Client: What sort of surface does this nanobody cover on its target, a MoaD/ThiS family protein from Paenibacillaceae?

The target sequence is MRIEASVPGLLTDCTGGRAKFPLEADTLREALDRMFSDYPLLKRHVYNENGEVRKHVLLCYNKDNIDWLDDLDIPLRPGDKLFVMQLVSGG

The starting nanobody is QVQLQESGGGLVQAGGSLRLSCAASGRTDSIGIMGWFRQAPGKEREFVAAIIWSSGTTKYVDSVKGRFTISRDNSKNTVYLEMNSLKPEDTAVYYCGAAPPDVEHPRYADEYAYWGQGTQVTVSS

In silico complex, binder last:
């Protein structure tokens, strides 16, 4: 299944200058594994050393925050989206 | 302000079960997320489980999946942690926490604005 991934403009240096790019995967887990294997600098911006999504980062599958999903072996469907956002906090 | 009161801790043999309760009072309409954390001596407070108050969506740390169940009763402003198949490594003080609805990462303890005083769970071999 081919899906589109997105990153904010500040992270395009981690993804070869592209804010949007395709991923070929059958499940959400495979898509995440492939994206971060292809772009290891992106992985460092998204995850801490314990493999947890950083507090200032939102990693979404469609409308779902991935940090709330217990099972990542979700079959992908046409039109599914995977995107990284940065949360702005004061101070 | 929100006050949280844990109960249900105790001493249990390995393989046994306990049910923890956390009753919330005060400005409970500001609660969006309730969570359970635990702290063993000499260790940092560790995430156990969380539940979104409005939807009932749950999250668990991997080490308790299949053994622990978080649930809520919104009419009583109470969250529960049902603990089954208990192991000695589950021994800790268990804390209930409450967080506002805009928290995206419930595993981080510093996202929780209110805490109970804790209830001891001891699992003997």

Consultant: It is a patch made mostly of loops, with a short stretch of strand, mixing charged, polar and hydrophobic residues. All structures and binding changes here are computed, with no experimental check. Numbering runs sequentially along each chain rather than by an antibody scheme. Each trial is compared with the reference, the best design so far.

Client: What do I52F and K59Y in CDR2 do alongside E104Q in CDR3?

Consultant: Computed binding goes down. The mutations add aromatic rings and remove opposite charges, but neither this variant nor the start has a reliable placement on the target, so contacts cannot explain the loss.

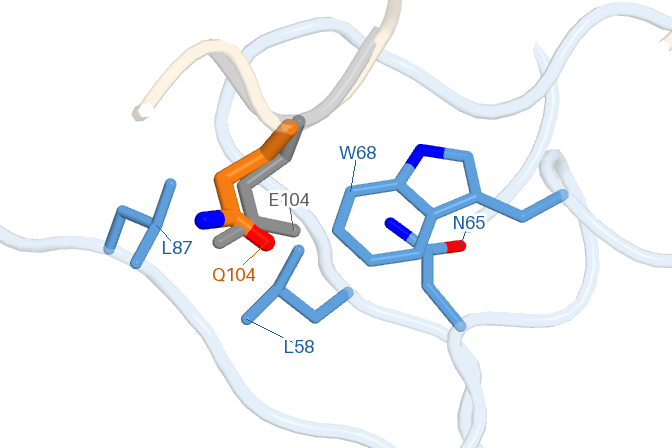
E104Q near target L58, N65, W68 and L87, with the old side chain gray, the new one orange and target residues blue. Only one of the repeated predictions is pictured each time, with dashes for its possible hydrogen bonds; only those that persist from model to model count as bonds in the text.

Client: And H105W with Y108D, both in CDR3?

Consultant: They lower computed binding. One ring grows and another gives way to a short acid, with the pose still uncertain.

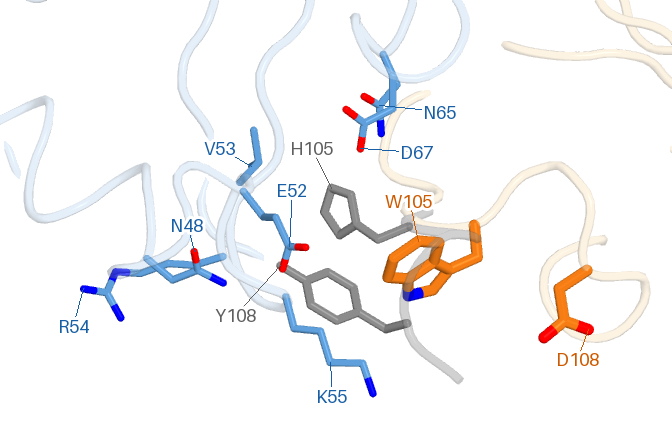
H105W and Y108D near target N48, E52, K55 and D67.

Client: What about A50P, T57V and D110L?

Consultant: Computed binding falls. Proline may strain the backbone at the start of CDR2, while the other mutations remove polar groups, but no dependable contacts point to a cause.

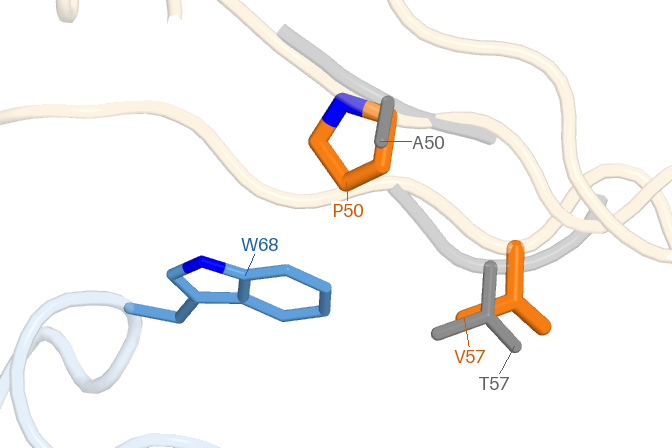
T57V and A50P near target W68, with the old binder laid onto the new pose.

Client: Suppose CDR2 takes A50K, I51T and I52V together.

Consultant: Again computed binding goes down. This hydrophobic stretch gains a charge and a hydroxyl, and the binder's placement remains unresolved.

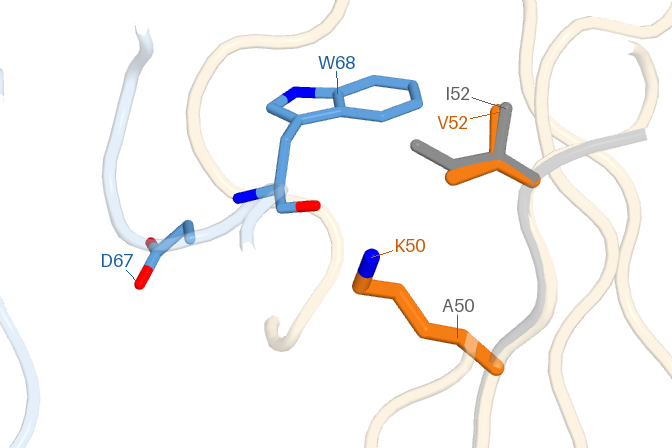
A50K and I52V near target D67 and W68, with the old binder superimposed on the new pose.

Client: How do K59R, P106S and D110A fare?

Consultant: Computed binding drops. CDR2 keeps its positive charge while CDR3 loses a rigid proline and an acid. The pose is too doubtful to say which matters.

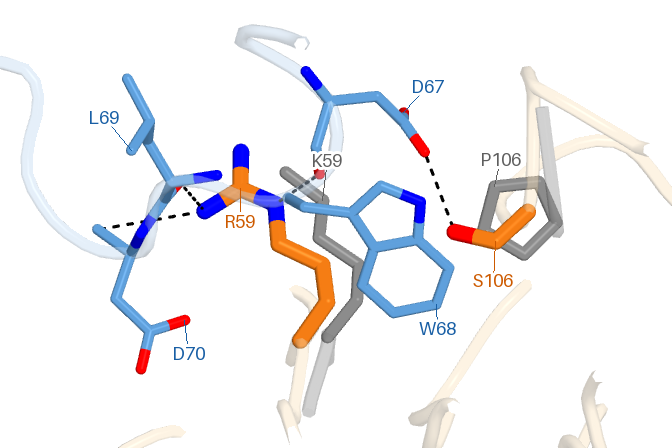
K59R and P106S beside target D67, W68, L69 and D70.

Client: And I52S, H105N and Y108G?

Consultant: That trial also reduces computed binding, so the start remains the reference. Every mutated side chain shrinks, and no convincing interface emerges.

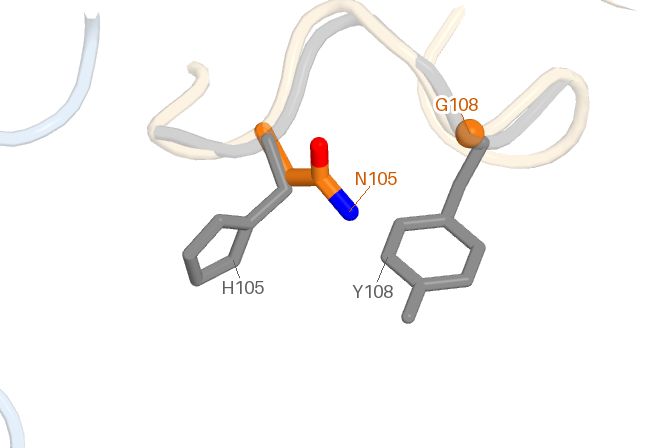
H105N and Y108G, with the old binder laid onto the new pose and no target residue close enough to draw.

Client: What happens with I52R and T57R?

Consultant: Computed binding goes up, and this becomes the reference. The binder now has a credible pose, with both CDR2 arginines lying against target W68. Arginine's long chain and flat, positive tip suit a tryptophan ring, and nearby target acids may help, though the trial cannot divide the credit between the mutations.

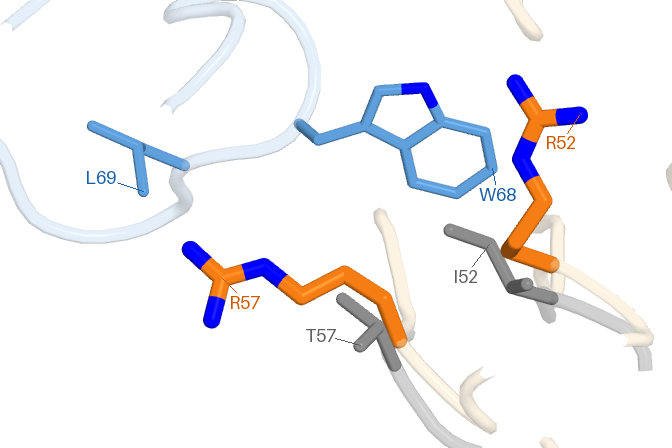
T57R and I52R beside target W68 and L69.

Client: From there, what about H105Y and P106I?

Consultant: Computed binding falls sharply, and the pose becomes uncertain. In the reference, binder H105 nestles among target V53, K55 and D67, hydrogen bonding to D67 and the backbone of R54 and V57. Binder P106 rests on target W68. Tyrosine may be too large for that polar niche, or losing proline may reshape CDR3.

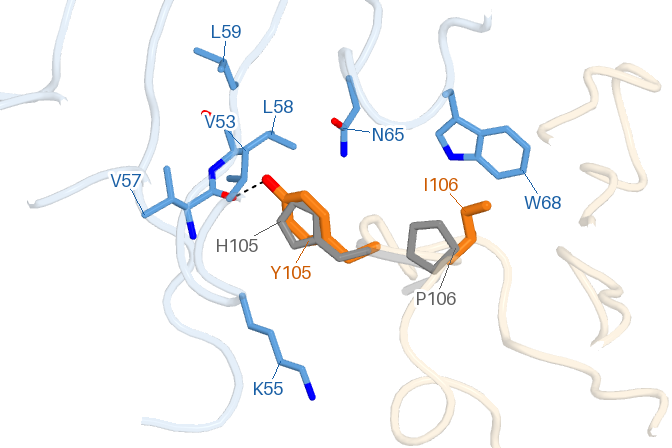
H105Y and P106I near target V53, K55, V57 and W68.

Client: And H105N with R107Y?

Consultant: Computed binding goes down. Besides replacing the histidine, this removes binder R107, which touches target E52 and forms a salt bridge with target D67. The variant cannot be placed reliably, so what the replacements do is unclear.

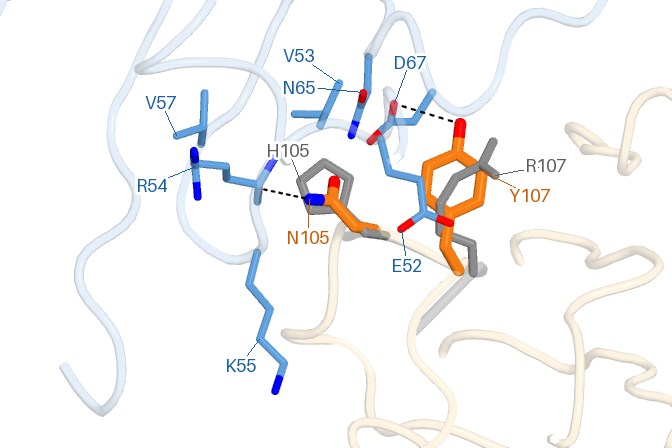
H105N and R107Y near target E52, V53, K55 and D67.

Client: What do R57T, T58V and P106L give?

Consultant: Lower computed binding, with no settled pose. Binder R57 and P106 both lean on target W68 in the reference, whereas binder T58 only grazes the target. Disturbed packing around that tryptophan is a plausible cause.

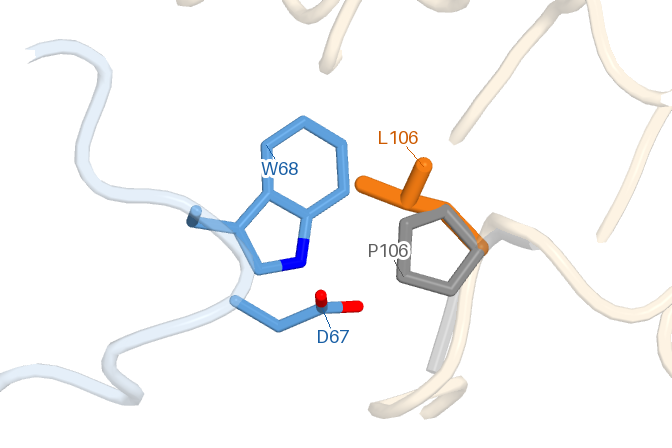
P106L beside target D67 and W68.

Client: How about R57I with H105E?

Consultant: Computed binding drops steeply, and the placement is unreliable. The binder gives up an arginine against target W68 and puts an acid where its histidine bonds to target D67. Charge repulsion may contribute.

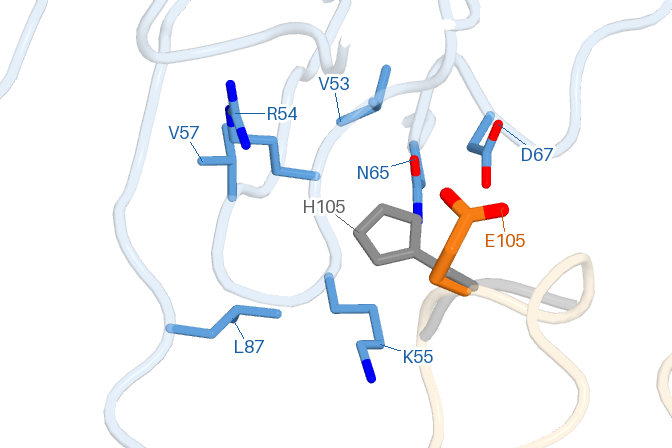
H105E near target R54, K55, V57 and D67, with the variant laid onto the earlier design's pose.

Client: And R52L with R57A?

Consultant: Computed binding declines. Both arginines against target W68 are gone, as is the well-defined pose. This suggests that hydrophobic character alone cannot replace their reach or charge.

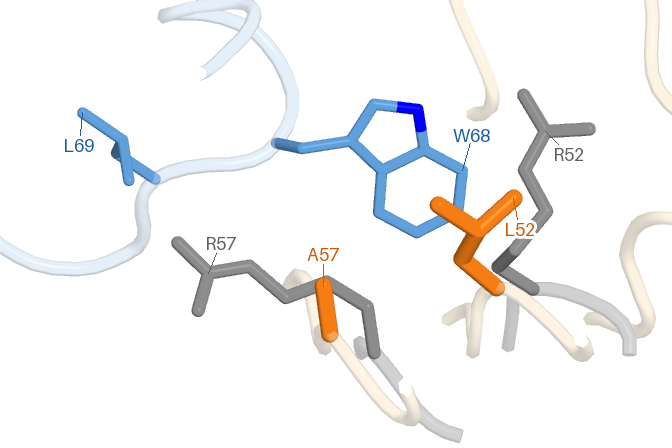
R57A and R52L beside target W68 and L69.

Client: What about R57L and Y108K?

Consultant: Computed binding goes far down, leaving no trustworthy pose. In the reference, binder Y108 lies against target K55 and hydrogen bonds to target N48 and the V53 backbone. A lysine there could repel K55, but the loss of binder R57 may matter too.

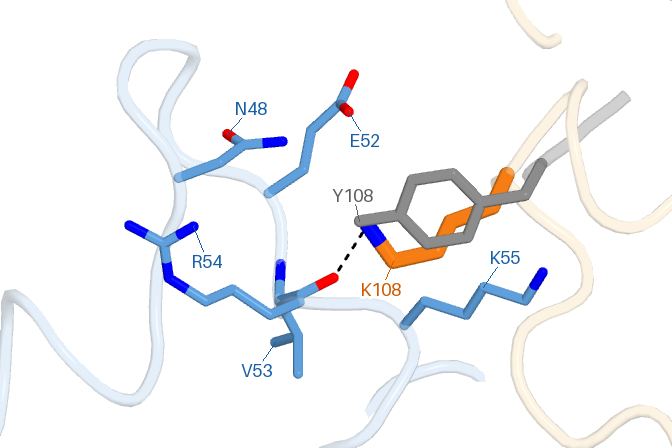
Y108K near target N48, E52, V53 and K55.

Client: What does H105N do when paired with E111L?

Consultant: Computed binding stays about level, so the reference stands. Binder N105 keeps the hydrogen bonds to the target backbone at R54 and V57 and adds one at K55, but loses the bond to D67. Binder L111 touches target K55 as the glutamate does. Elsewhere, binder K59 gains a salt bridge to target D67, while binder A50 leaves target W68. A compact polar side chain can apparently stand in for histidine in this combination.

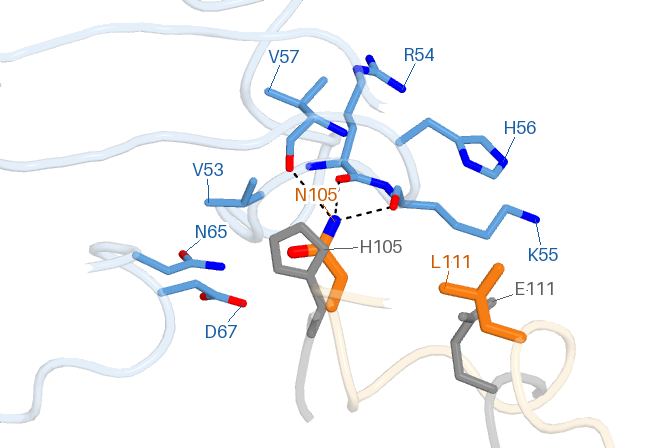
H105N and E111L near target R54, K55, V57 and D67.

Client: And K59R together with R107Y?

Consultant: Computed binding rises substantially, and both mutations enter the reference. Binder K59 forms a salt bridge with target D70; R59 bridges to target D67 instead and keeps the bond to its backbone. Binder Y107 trades the old salt bridge with target D67 for a hydrogen bond and packing, still touches target E52, and adds a bond to the target V53 backbone. Other contacts with target D70 disappear.

Each mutation appears in an earlier losing combination, so context seems to matter. Perhaps R59 takes over the charge pairing while Y107 fits the neighboring surface better.

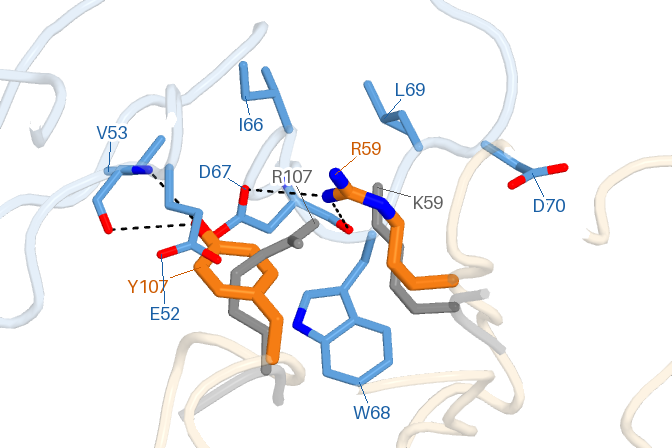
K59R and R107Y near target E52, V53, D67 and D70.

Client: What follows from R59W and D102N?

Consultant: A large fall in computed binding, with an uncertain pose. Tryptophan cannot reproduce binder R59's salt bridge to target D67. Binder D102 only brushes target G91, making position 59 the likelier cause.

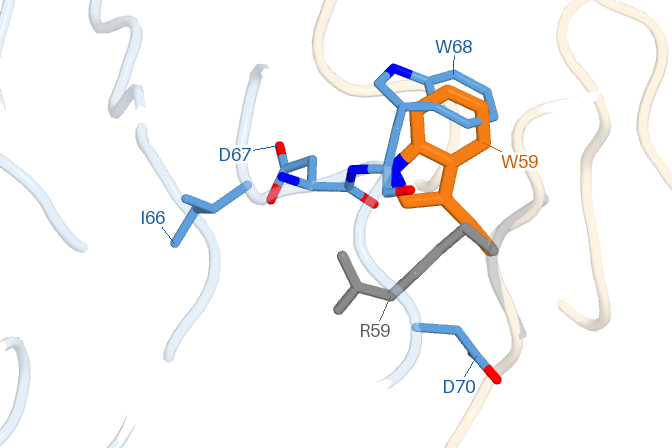
R59W near target I66, D67, W68 and D70, with the variant placed on the earlier design's pose.

Client: And I51T with R59F?

Consultant: Computed binding again goes down sharply, without a dependable placement. Binder I51 hardly meets target W68, although it could support the nanobody's fold. The feature shared with the previous trial is an uncharged ring replacing the arginine beside target D67.

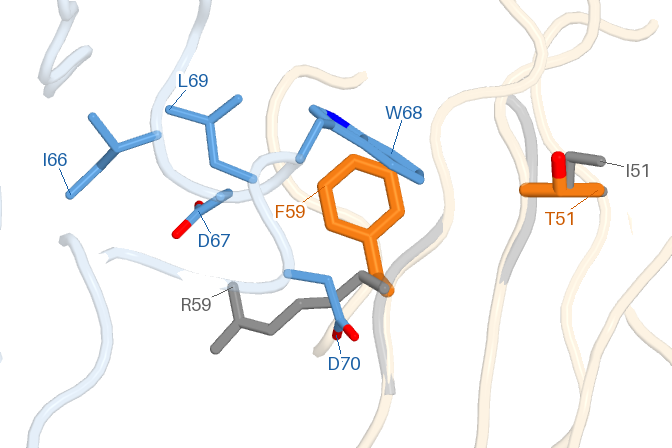
R59F and I51T near target D67, W68 and D70, with the variant overlaid on the earlier design's pose.

Client: How do T58S and Y107R turn out?

Consultant: Computed binding drops a long way. Binder position 58 stays at the fringe of the interface. Binder R107 regains its salt bridge to target D67 but lacks tyrosine's bond to the target V53 backbone, and binder R59 loses its own bridge. The arginines may compete for the same acid, though an effect of T58S cannot be excluded.

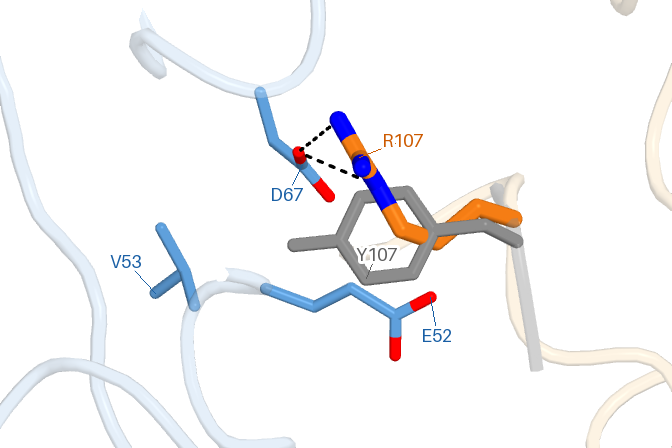
Y107R beside target E52, V53 and D67.

Client: What about I33V in CDR1, with I51R and S55D in CDR2?

Consultant: Computed binding goes up, and all three are carried forward. Their own contacts explain little: binder V33 rests on target W68 as isoleucine does, position 51 still only skims it, and position 55 has no lasting contact either way. The backbone hydrogen bond to target W68 moves from binder E104 to V103, and E104 gains a bond to target N65 while leaving target L87. Binder R59 also stops packing against W68. The benefit may be indirect, through loop adjustment.

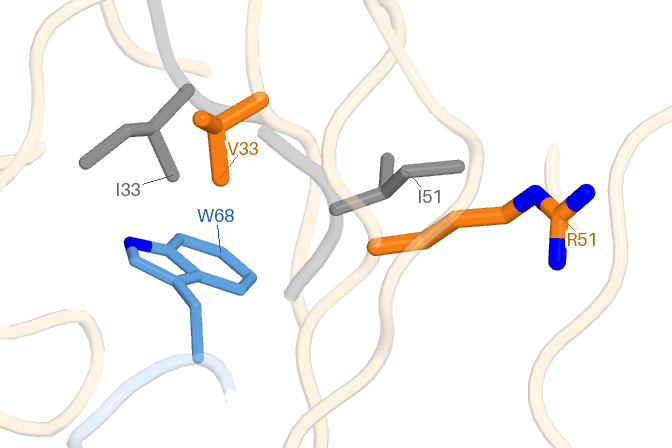
I33V and I51R near target W68.

Client: Which design comes out best overall?

Consultant: The one carrying I33V, I51R, I52R, S55D, T57R, K59R and R107Y. Its computed binding is far above the start's, and its predicted interface is moderately confident.

Its sequence is QVQLQESGGGLVQAGGSLRLSCAASGRTDSIGVMGWFRQAPGKEREFVAARRWSDGRTRYVDSVKGRFTISRDNSKNTVYLEMNSLKPEDTAVYYCGAAPPDVEHPYYADEYAYWGQGTQVTVSS

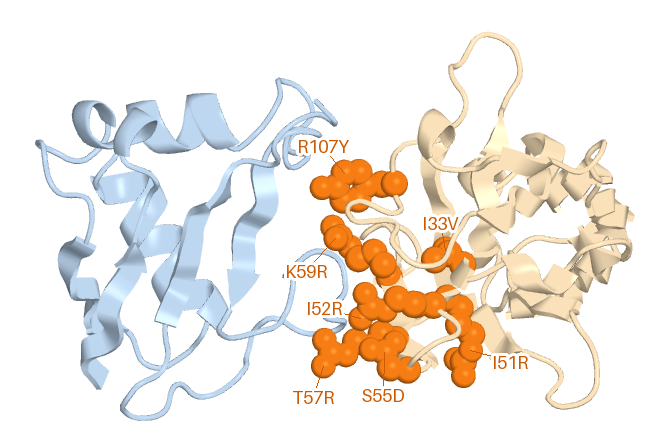
The final complex, with the target pale blue, the binder pale orange and side chains that differ from the start as orange spheres.

Client: So what does this target want from a binder?

Consultant: The predictions favor surrounding target W68 with compact hydrophobic residues, binder V33, A50 and P106, plus arginines at 52 and 57. They also favor positive partners for the target's acids: binder R57 pairs with target D64, and binder R59 with target D67.

In CDR3, they favor a compact hydrogen-bonding side chain at 105, histidine or in one combination asparagine, to meet the target backbone. Binder Y107 and Y108 combine packing with hydrogen bonds around target N48, E52, V53 and D67. Binder E104 bonds to target N65, and binder D110 pairs with target K55.

The modeled losses argue against bulky rings or an acid at 105, aromatics at 59, arginine at 107 alongside R59, and replacing R52, R57, P106 or Y108. Because every trial combines mutations, these preferences are inferences, best supported in the combinations where they appear.